The starting design is a helical minibinder of 68 residues, modelled against the plasmid stability protein StbB.

Target sequence: MILLDTNVISEPQRREPNAHVLDWIDAQALETLYLSTITVAELRAGIALMPVGKRQDSLRENLEKHLLPMFANRVLSFDMTCTKAYAELLAKSRAAGLAVETADAFIAAIALANGFTVATRDTGPFEAAGLNVINPWEA

Starting binder sequence: VREEIEEVYEEFRAEGRLAETMIYGYALASAANLSPEAAPELTPENLRRAGRDPEALRELLRFFRRNQ

Modelled complex:
């Protein structure tokens, strides 16, 4: 089971997507791919912060009507079961002198609590948390 | 052209091809904004071929971005 970081799931919607990353995504069985509520929030926020216009409308429709329904039962929440892992990974990262962005810390905690591998372009924070990490740009 | 895009979108979705489903979902969401001159090139066969050829896929995405 693989938890997709925001940068991975965003790649197909970029102006010039990396073909290797697209191939990696499509090589995975869809049933093994998960999102976090943190990533869903980041995707929605990214669209909401765009200039009003046709591109914003198209991205919103694609997210809400096409992408999210594909993950209906495979979106993991940050809940009470994640809170211990969150505290421990922050303490570990600070002891190692590493700054961890808040969203990355929440995603890492969800993955730790559920025993998931993380797919991300930015492997450092998740490796520091002790997770198994795949970088689709290098895989 | 919307019907052609939807046909290909549903095929990729049924196959579990996440990346293509997202790309063609964006194309489907954008279909109302396409110029009439673009429509003849967006046949189901051309759209399916783009899903199997990375360079054709990048060209298709550039096309949709330019027509917005």
């Amino acid at each position: 089971m693989i938890l997709l970081d925001t940068n991975v799931i965003s790649e197909p919607q970029r102006r010039e997507p990396n073909a290797h990353v697209l191939d990696w995504i499509d090589a995975q069985a869809l049933e093994t791919l998960y999102l976090s509520t943190i990533t869903v929030a980041e995707l929605r926020a990214g669209i909401a912060l765009m200039p009003v216009g046709k591109r914003q409308d198209s991205l919103r429709e694609n997210l809400e009507k096409h992408l999210l329904p594909m993950f209906a039962n495979r979106v993991l929440s940050f809940d009470m079961t994640c809170t211990k892992a969150y505290a421990e990974l922050l303490a570990k990262s600070r002891a190692a002198g590493l700054a961890v962005e808040t969203a990355d810390a929440f995603i890492a905690a969800i993955a730790l609590a559920n025993g998931f591998t993380v797919a991300t372009r930015d492997t450092g924070p998740f490796e520091a948390a002790g997770l198994n990490v795949i970088n689709p740009w290098e895989a | 052209v919307r019907e052609e895009i939807e046909e290909v979108y549903e095929e990729f979705r049924a196959e579990g091809r996440l990346a293509e489903t997202m790309i063609y979902g964006y194309a489907l969401a954008s279909a109302a904004n396409l110029s009439p001159e673009a429509a003849p090139e967006l046949t189901p066969e051309n759209l399916r071929r783009a899903g199997r050829d990375p360079e054709a896929l990048r060209e298709l995405l550039r096309f949709f971005r330019r027509n917005q």

The binder's second helix makes most of the contact. Its Leu18, Ala19 and Met22 settle into a hydrophobic patch that includes the target's Ile9, Pro12, Ile25 and Phe71, while the backbone at the start of this helix hydrogen-bonds to target Asp26. Further along, binder Tyr26 lies against target Ser58 and Leu59. The first helix reaches target His66, and the fourth meets the target loop around Arg15.

All structures here are computed, and each outcome is a prediction drawn from the modelled interface, not a measurement. Each design is built from and compared with the reference, the best design so far.

Q: Binder Ser30 hydrogen-bonds to target Ser58, and binder Arg65 bonds to the backbone of target Arg15 despite their like charges. What do S30T and R65E do?

A: The prediction is essentially unchanged, so neither edit is kept. Glu65 forms salt bridges with target Arg15 and Arg55, but Thr30 loses the hydrogen bond. Gains and losses may cancel.

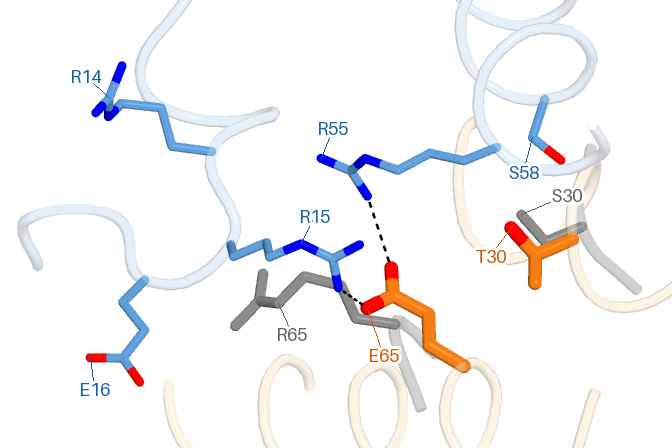
R65E and S30T near target Arg15, Arg55 and Ser58, with old side chains gray, new ones orange and target residues blue. Each close-up shows one of several predicted models, with close polar atoms joined by dashes; only those that persist from model to model count as bonds in the text.

Q: Binder Leu18 sits in the hydrophobic patch, and its Tyr26, Pro54 and Leu61 meet target Arg55, Ala19 and Pro17, respectively. How about L18Y, Y26F, P54S and L61I?

A: This design comes out far behind in the prediction, with no reliable placement on the target. Crowding at position 18 or loss of the hydroxyl at 26 could contribute.

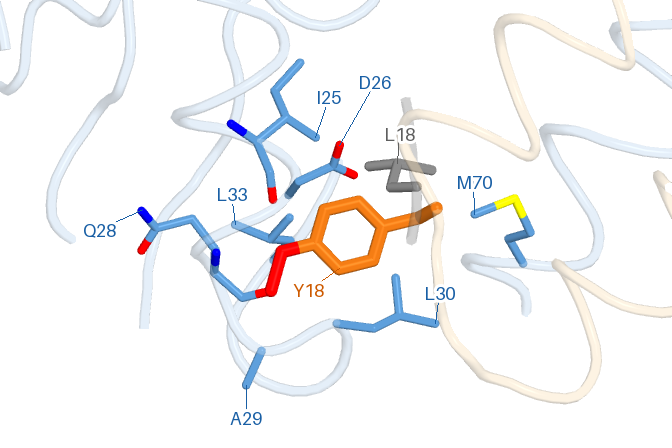
L18Y among target Ile25, Leu30 and Met70.

Q: Binder Thr21 touches target Met70, and the binder's Met22, Tyr26 and Asn33 rest against target Ile9, Leu59 and Lys54. What follows from T21Y, M22V, Y26Q and N33Q?

A: The predicted effect is strongly negative, and the binding arrangement becomes uncertain. Shortening residue 22 and removing the ring at 26 plausibly strips away central packing.

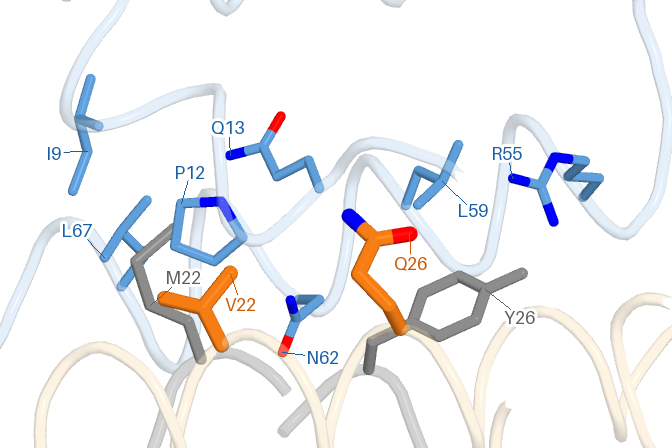
M22V and Y26Q near target Ile9, Pro12 and Leu59.

Q: Binder Leu18 contacts target Ile25, Leu30, Met70 and Phe71, while binder Arg58 only grazes target Glu16 and Pro17. What happens with L18F and R58H?

A: The modelled interface deteriorates, leaving no dependable contacts to inspect. A rigid ring may fit the patch less well than leucine, though the two edits cannot be separated.

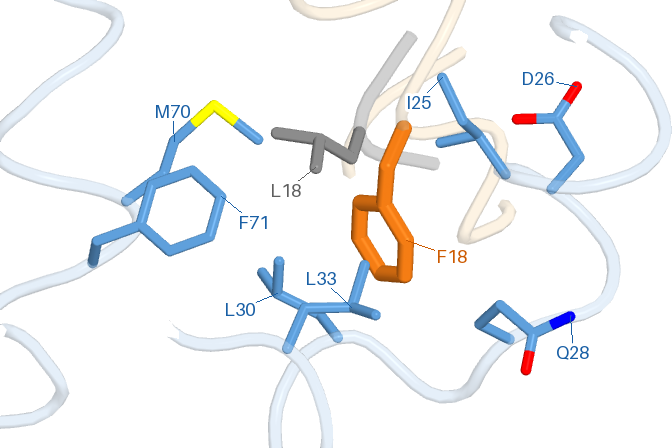
L18F beside target Ile25, Leu30 and Phe71.

Q: Binder Arg13 brushes target Pro69 and Met70, and binder Gly25 lightly meets target Asn62 and His66. How do R13N and G25S fare?

A: They come out behind in the prediction, without a settled position on the target. Perhaps there is little room for a side chain at 25, but the slight original contacts offer no clear explanation.

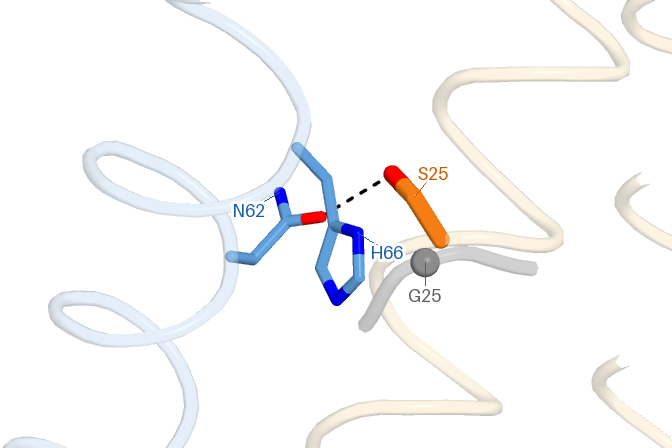
G25S next to target Asn62 and His66.

Q: Binder Tyr9 hydrogen-bonds to target His66, which binder Leu28 skims. The binder's Glu20 and Arg65 face like charges at target Asp26 and Arg15. What about Y9F, E20P, L28R and R65E?

A: The modelled interface deteriorates sharply, and its geometry is unreliable. R65E was tolerated earlier, so suspicion falls on the other edits, such as a proline that removes a backbone hydrogen-bond donor near target Asp26.

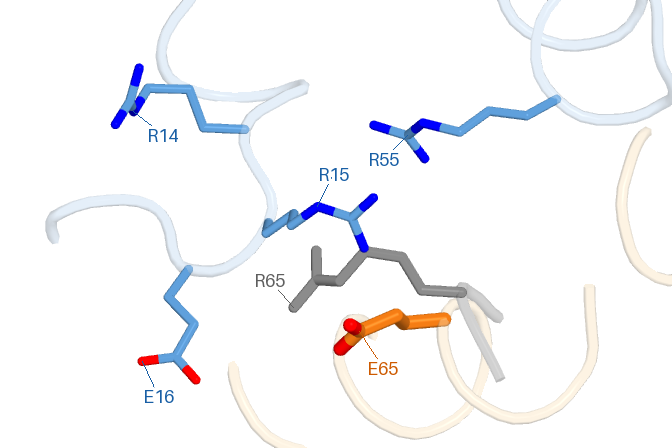
R65E, overlaid on the reference's pose, near target Arg15 and Arg55.

Q: Binder Arg17 forms a salt bridge with target Asp26, and binder Ala19 nestles against target Leu22 and Ile25. What do R17Y and A19Y bring?

A: The predicted effect is very negative, with no trustworthy fit. Tyrosine cannot replace the charge at 17 and may be too bulky at 19.

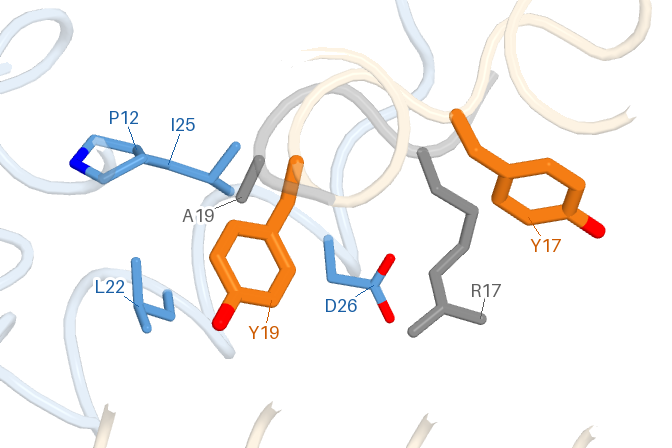
A19Y and R17Y around target Leu22, Ile25 and Asp26.

Q: Binder Tyr26 hydrogen-bonds to target Arg55 and covers target Ser58 and Leu59, while binder Arg65 adjoins target Arg15. Where do Y26E and R65E lead?

A: The design falls behind in the prediction and cannot be placed with confidence. Since R65E appeared in a neutral design, losing the tyrosine's packing is the likelier cause, even with a positive target residue nearby to attract glutamate.

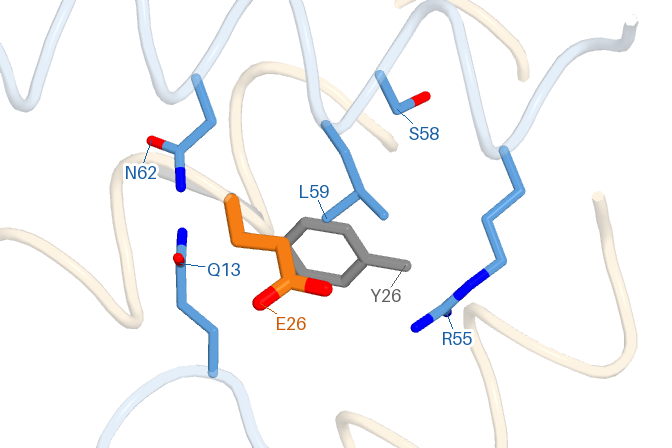
Y26E beside target Arg55, Ser58 and Leu59.

Q: The binder's Tyr9 meets target His66, its Ala29 touches target Ser58 and Glu61, and its Leu61 and Arg65 contact target Pro17 and Arg15. How about Y9F, A29S, L61I and R65H?

A: The modelled interface improves greatly, and this design becomes the reference. His65 retains contact with target Arg15 and adds a hydrogen bond to target Arg55. Ser29 gains a backbone hydrogen bond with target Ser58, while Phe9 and Ile61 keep their predecessors' packing partners. A mostly neutral histidine probably suits this arginine-rich surface, but the credit belongs to the four edits together.

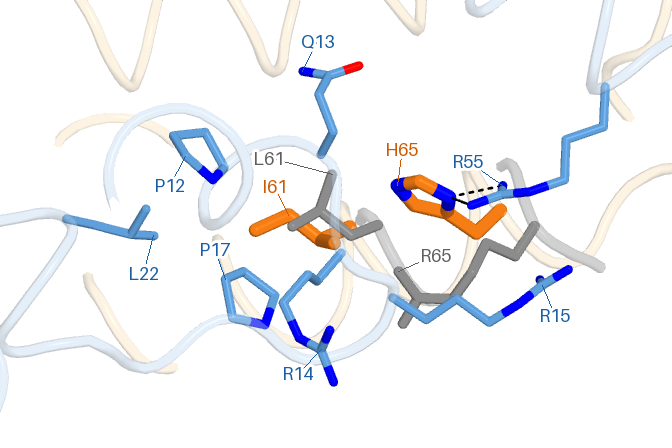
R65H and L61I near target Arg15, Pro17 and Arg55.

Q: Binder Phe9 and Gly25 both contact target His66, and binder Leu18 and Ala19 occupy the hydrophobic patch. What happens with F9Q, L18R, A19Y and G25Q?

A: The prediction puts this design far behind, with its placement unresolved. Burying a charge at 18 and enlarging two tiny residues could each disrupt the fit.

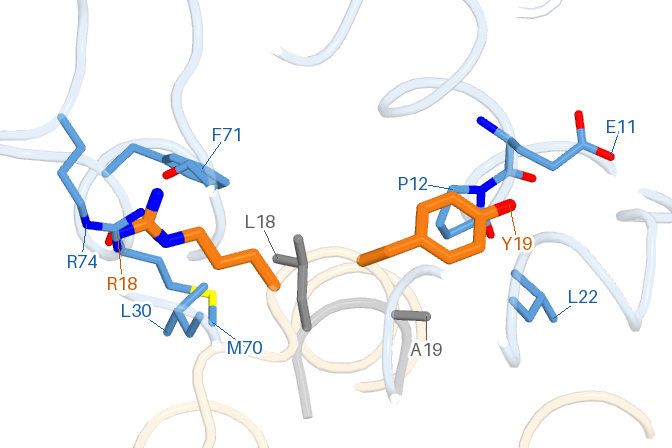
A19Y and L18R, overlaid on the reference's pose, near target Leu22, Leu30 and Phe71.

Q: The binder's Gly16 grazes target Leu30, its Met22 reaches target Ile9 and Leu67, its His65 bonds to target Arg15 and Arg55, and its Gln68 has no regular partner. What do G16V, M22F, H65K and Q68G do?

A: Their predicted effect is strongly negative, and no convincing complex emerges. Phenylalanine may crowd the methionine's site, and lysine returns a positive charge to the target's arginines.

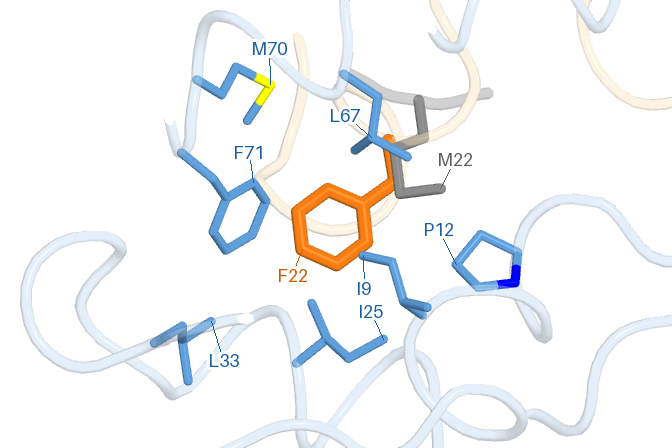
M22F among target Ile9, Pro12 and Leu67.

Q: Binder Phe9 and His65 rest against target His66 and Arg15. The binder's Ser30 now only skims target Ser58, and its Asn67 makes no lasting contact. How do F9Y, S30A, H65Y and N67S fare?

A: They come out about level in the prediction and are not kept. Tyr9 still touches target His66, and Tyr65 lies against target Arg15 and Arg55, suggesting that another uncharged ring can serve at 65.

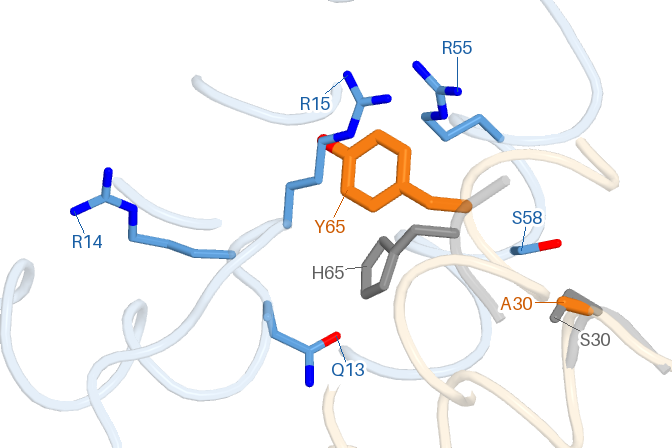
H65Y and S30A near target Arg15, Arg55 and Ser58.

Q: Binder Phe9, Glu20 and Asn33 sit by target His66, Asp26 and Lys54, and binder Arg62 forms a salt bridge with target Glu16. What follows from F9N, E20N, N33V and R62Y?

A: The predicted effect is neutral, so the reference stands. Asn20 replaces the like-charge pairing with a backbone hydrogen bond to target Asp26, while contacts fade at the other three positions. That relief may offset the losses.

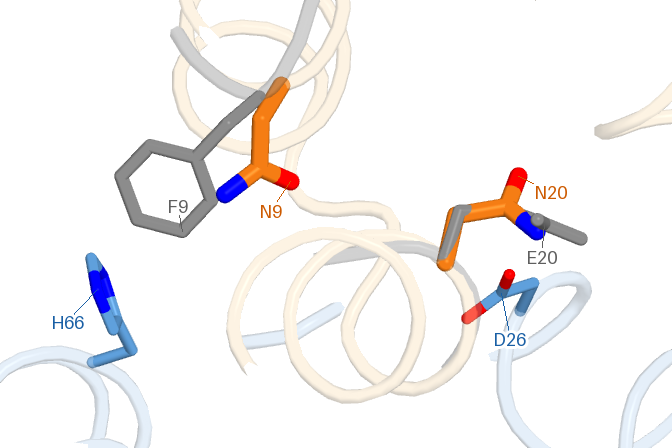
E20N and F9N with target Asp26 and His66.

Q: Binder Leu18 fills part of the hydrophobic patch, and binder Leu28, Ser29 and Ile61 touch target His66, Ser58 and Pro17. What about L18F, L28Y, S29N and I61R?

A: The modelled interface deteriorates severely, and the new contacts cannot be trusted. Every edit adds bulk, so crowding is plausible, including another ring at 18.

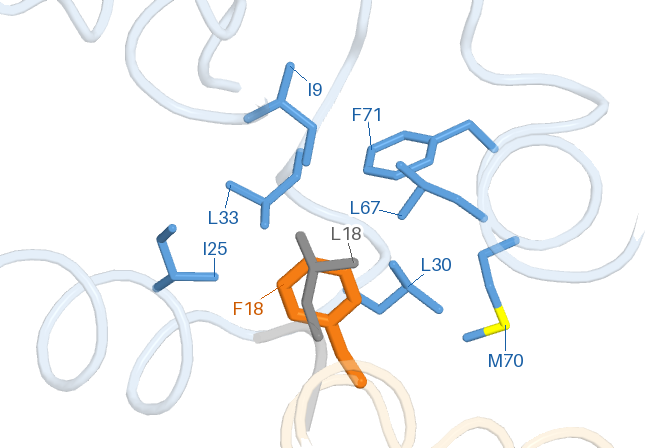
L18F surrounded by target Ile25, Leu30 and Met70.

Q: Binder Phe9 leans on target His66, and binder Glu20 remains close to target Asp26. Where do F9R and E20D lead?

A: The pair lands far behind in the prediction. Arg9 hydrogen-bonds to the backbone of target His66, but Asp20 preserves the like-charge pairing. Binder Arg17 loses its salt bridge, and binder Leu18 loses target Ile25 and Met70 as binder Met22 picks them up. This suggests an unfavorable shift of the central helix, which either edit could cause.

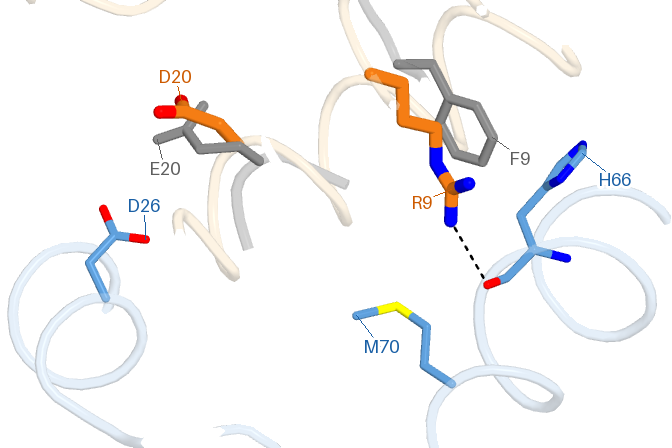
F9R and E20D with target Asp26, His66 and Met70.

Q: Binder Met22 sits against target Ile9, Pro12, Gln13 and Leu67, while binder Phe9, Ser29 and Ile61 meet target His66, Ser58 and Pro17. What do F9Y, M22I, S29A and I61R bring?

A: The predicted effect is large and negative. Ile22 keeps the same neighbors but loses a backbone hydrogen bond to target Gln13. Arg61 bonds to the backbone of target Pro12 and Arg14, while backbone bonds disappear at binder positions 25, 29 and 65. A branched residue at 22 or a long one at 61 may unsettle the fit.

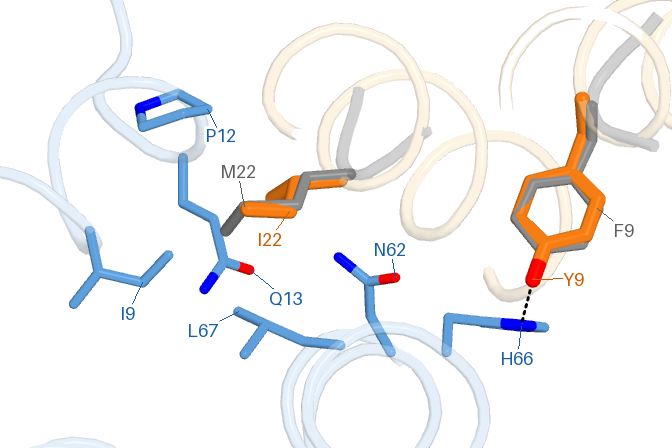
M22I and F9Y near target Pro12, Gln13 and His66.

Q: Binder Arg2 has no consistent target contact, and binder Glu20 faces the negative charge of target Asp26. What happens with R2K and E20M?

A: This design comes out ahead in the prediction and becomes the reference. Met20 rests against target Leu22 and makes a backbone hydrogen bond to target Asp26. Binder Leu18 and Ile23 also gain contacts with target Ile9 and Leu22, respectively. Lys2 stays clear of the interface, so trading repulsion for hydrophobic contact at 20 is the likely explanation, although that edit is not tested alone.

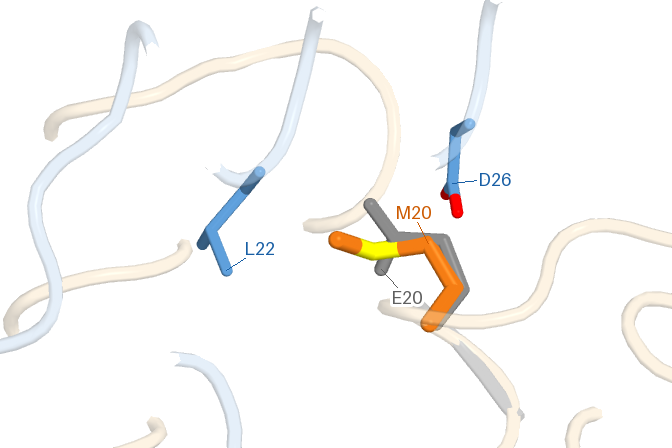
E20M beside target Leu22 and Asp26.

That design is the best overall. It carries R2K, Y9F, E20M, A29S, L61I and R65H, and comes out far ahead of the start in the prediction, with a confidently modelled interface.

Final binder sequence: VKEEIEEVFEEFRAEGRLAMTMIYGYALSSAANLSPEAAPELTPENLRRAGRDPEALRELIRFFHRNQ

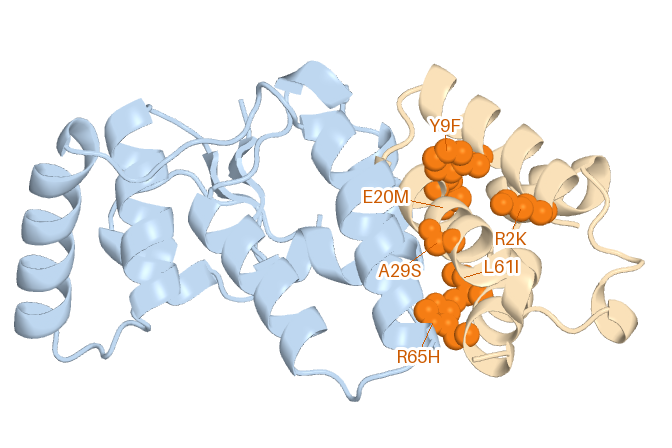
The final complex, with the target pale blue, the binder pale orange and side chains that differ from the start as orange spheres.

Against StbB, the predictions favor a closely fitted hydrophobic helix: binder Leu18 and Met22 in the patch, small residues at 19 and 25, and Tyr26 across target Ser58 and Leu59. Near target Asp26, they favor binder Arg17 for the salt bridge and an uncharged residue at 20, with methionine adding packing. At the edges, they favor an uncharged ring at binder position 65 facing the target's arginines, in company with binder Phe9, Ser29 and Ile61.

The choices to avoid are inferred from combined edits, so they are less certain individually. The predictions disfavor designs with rings or charge at binder position 18, branched or aromatic replacements for its Met22, added bulk at 19 or 25, loss of its Tyr26, arginine at 61, or an acidic side chain left beside target Asp26.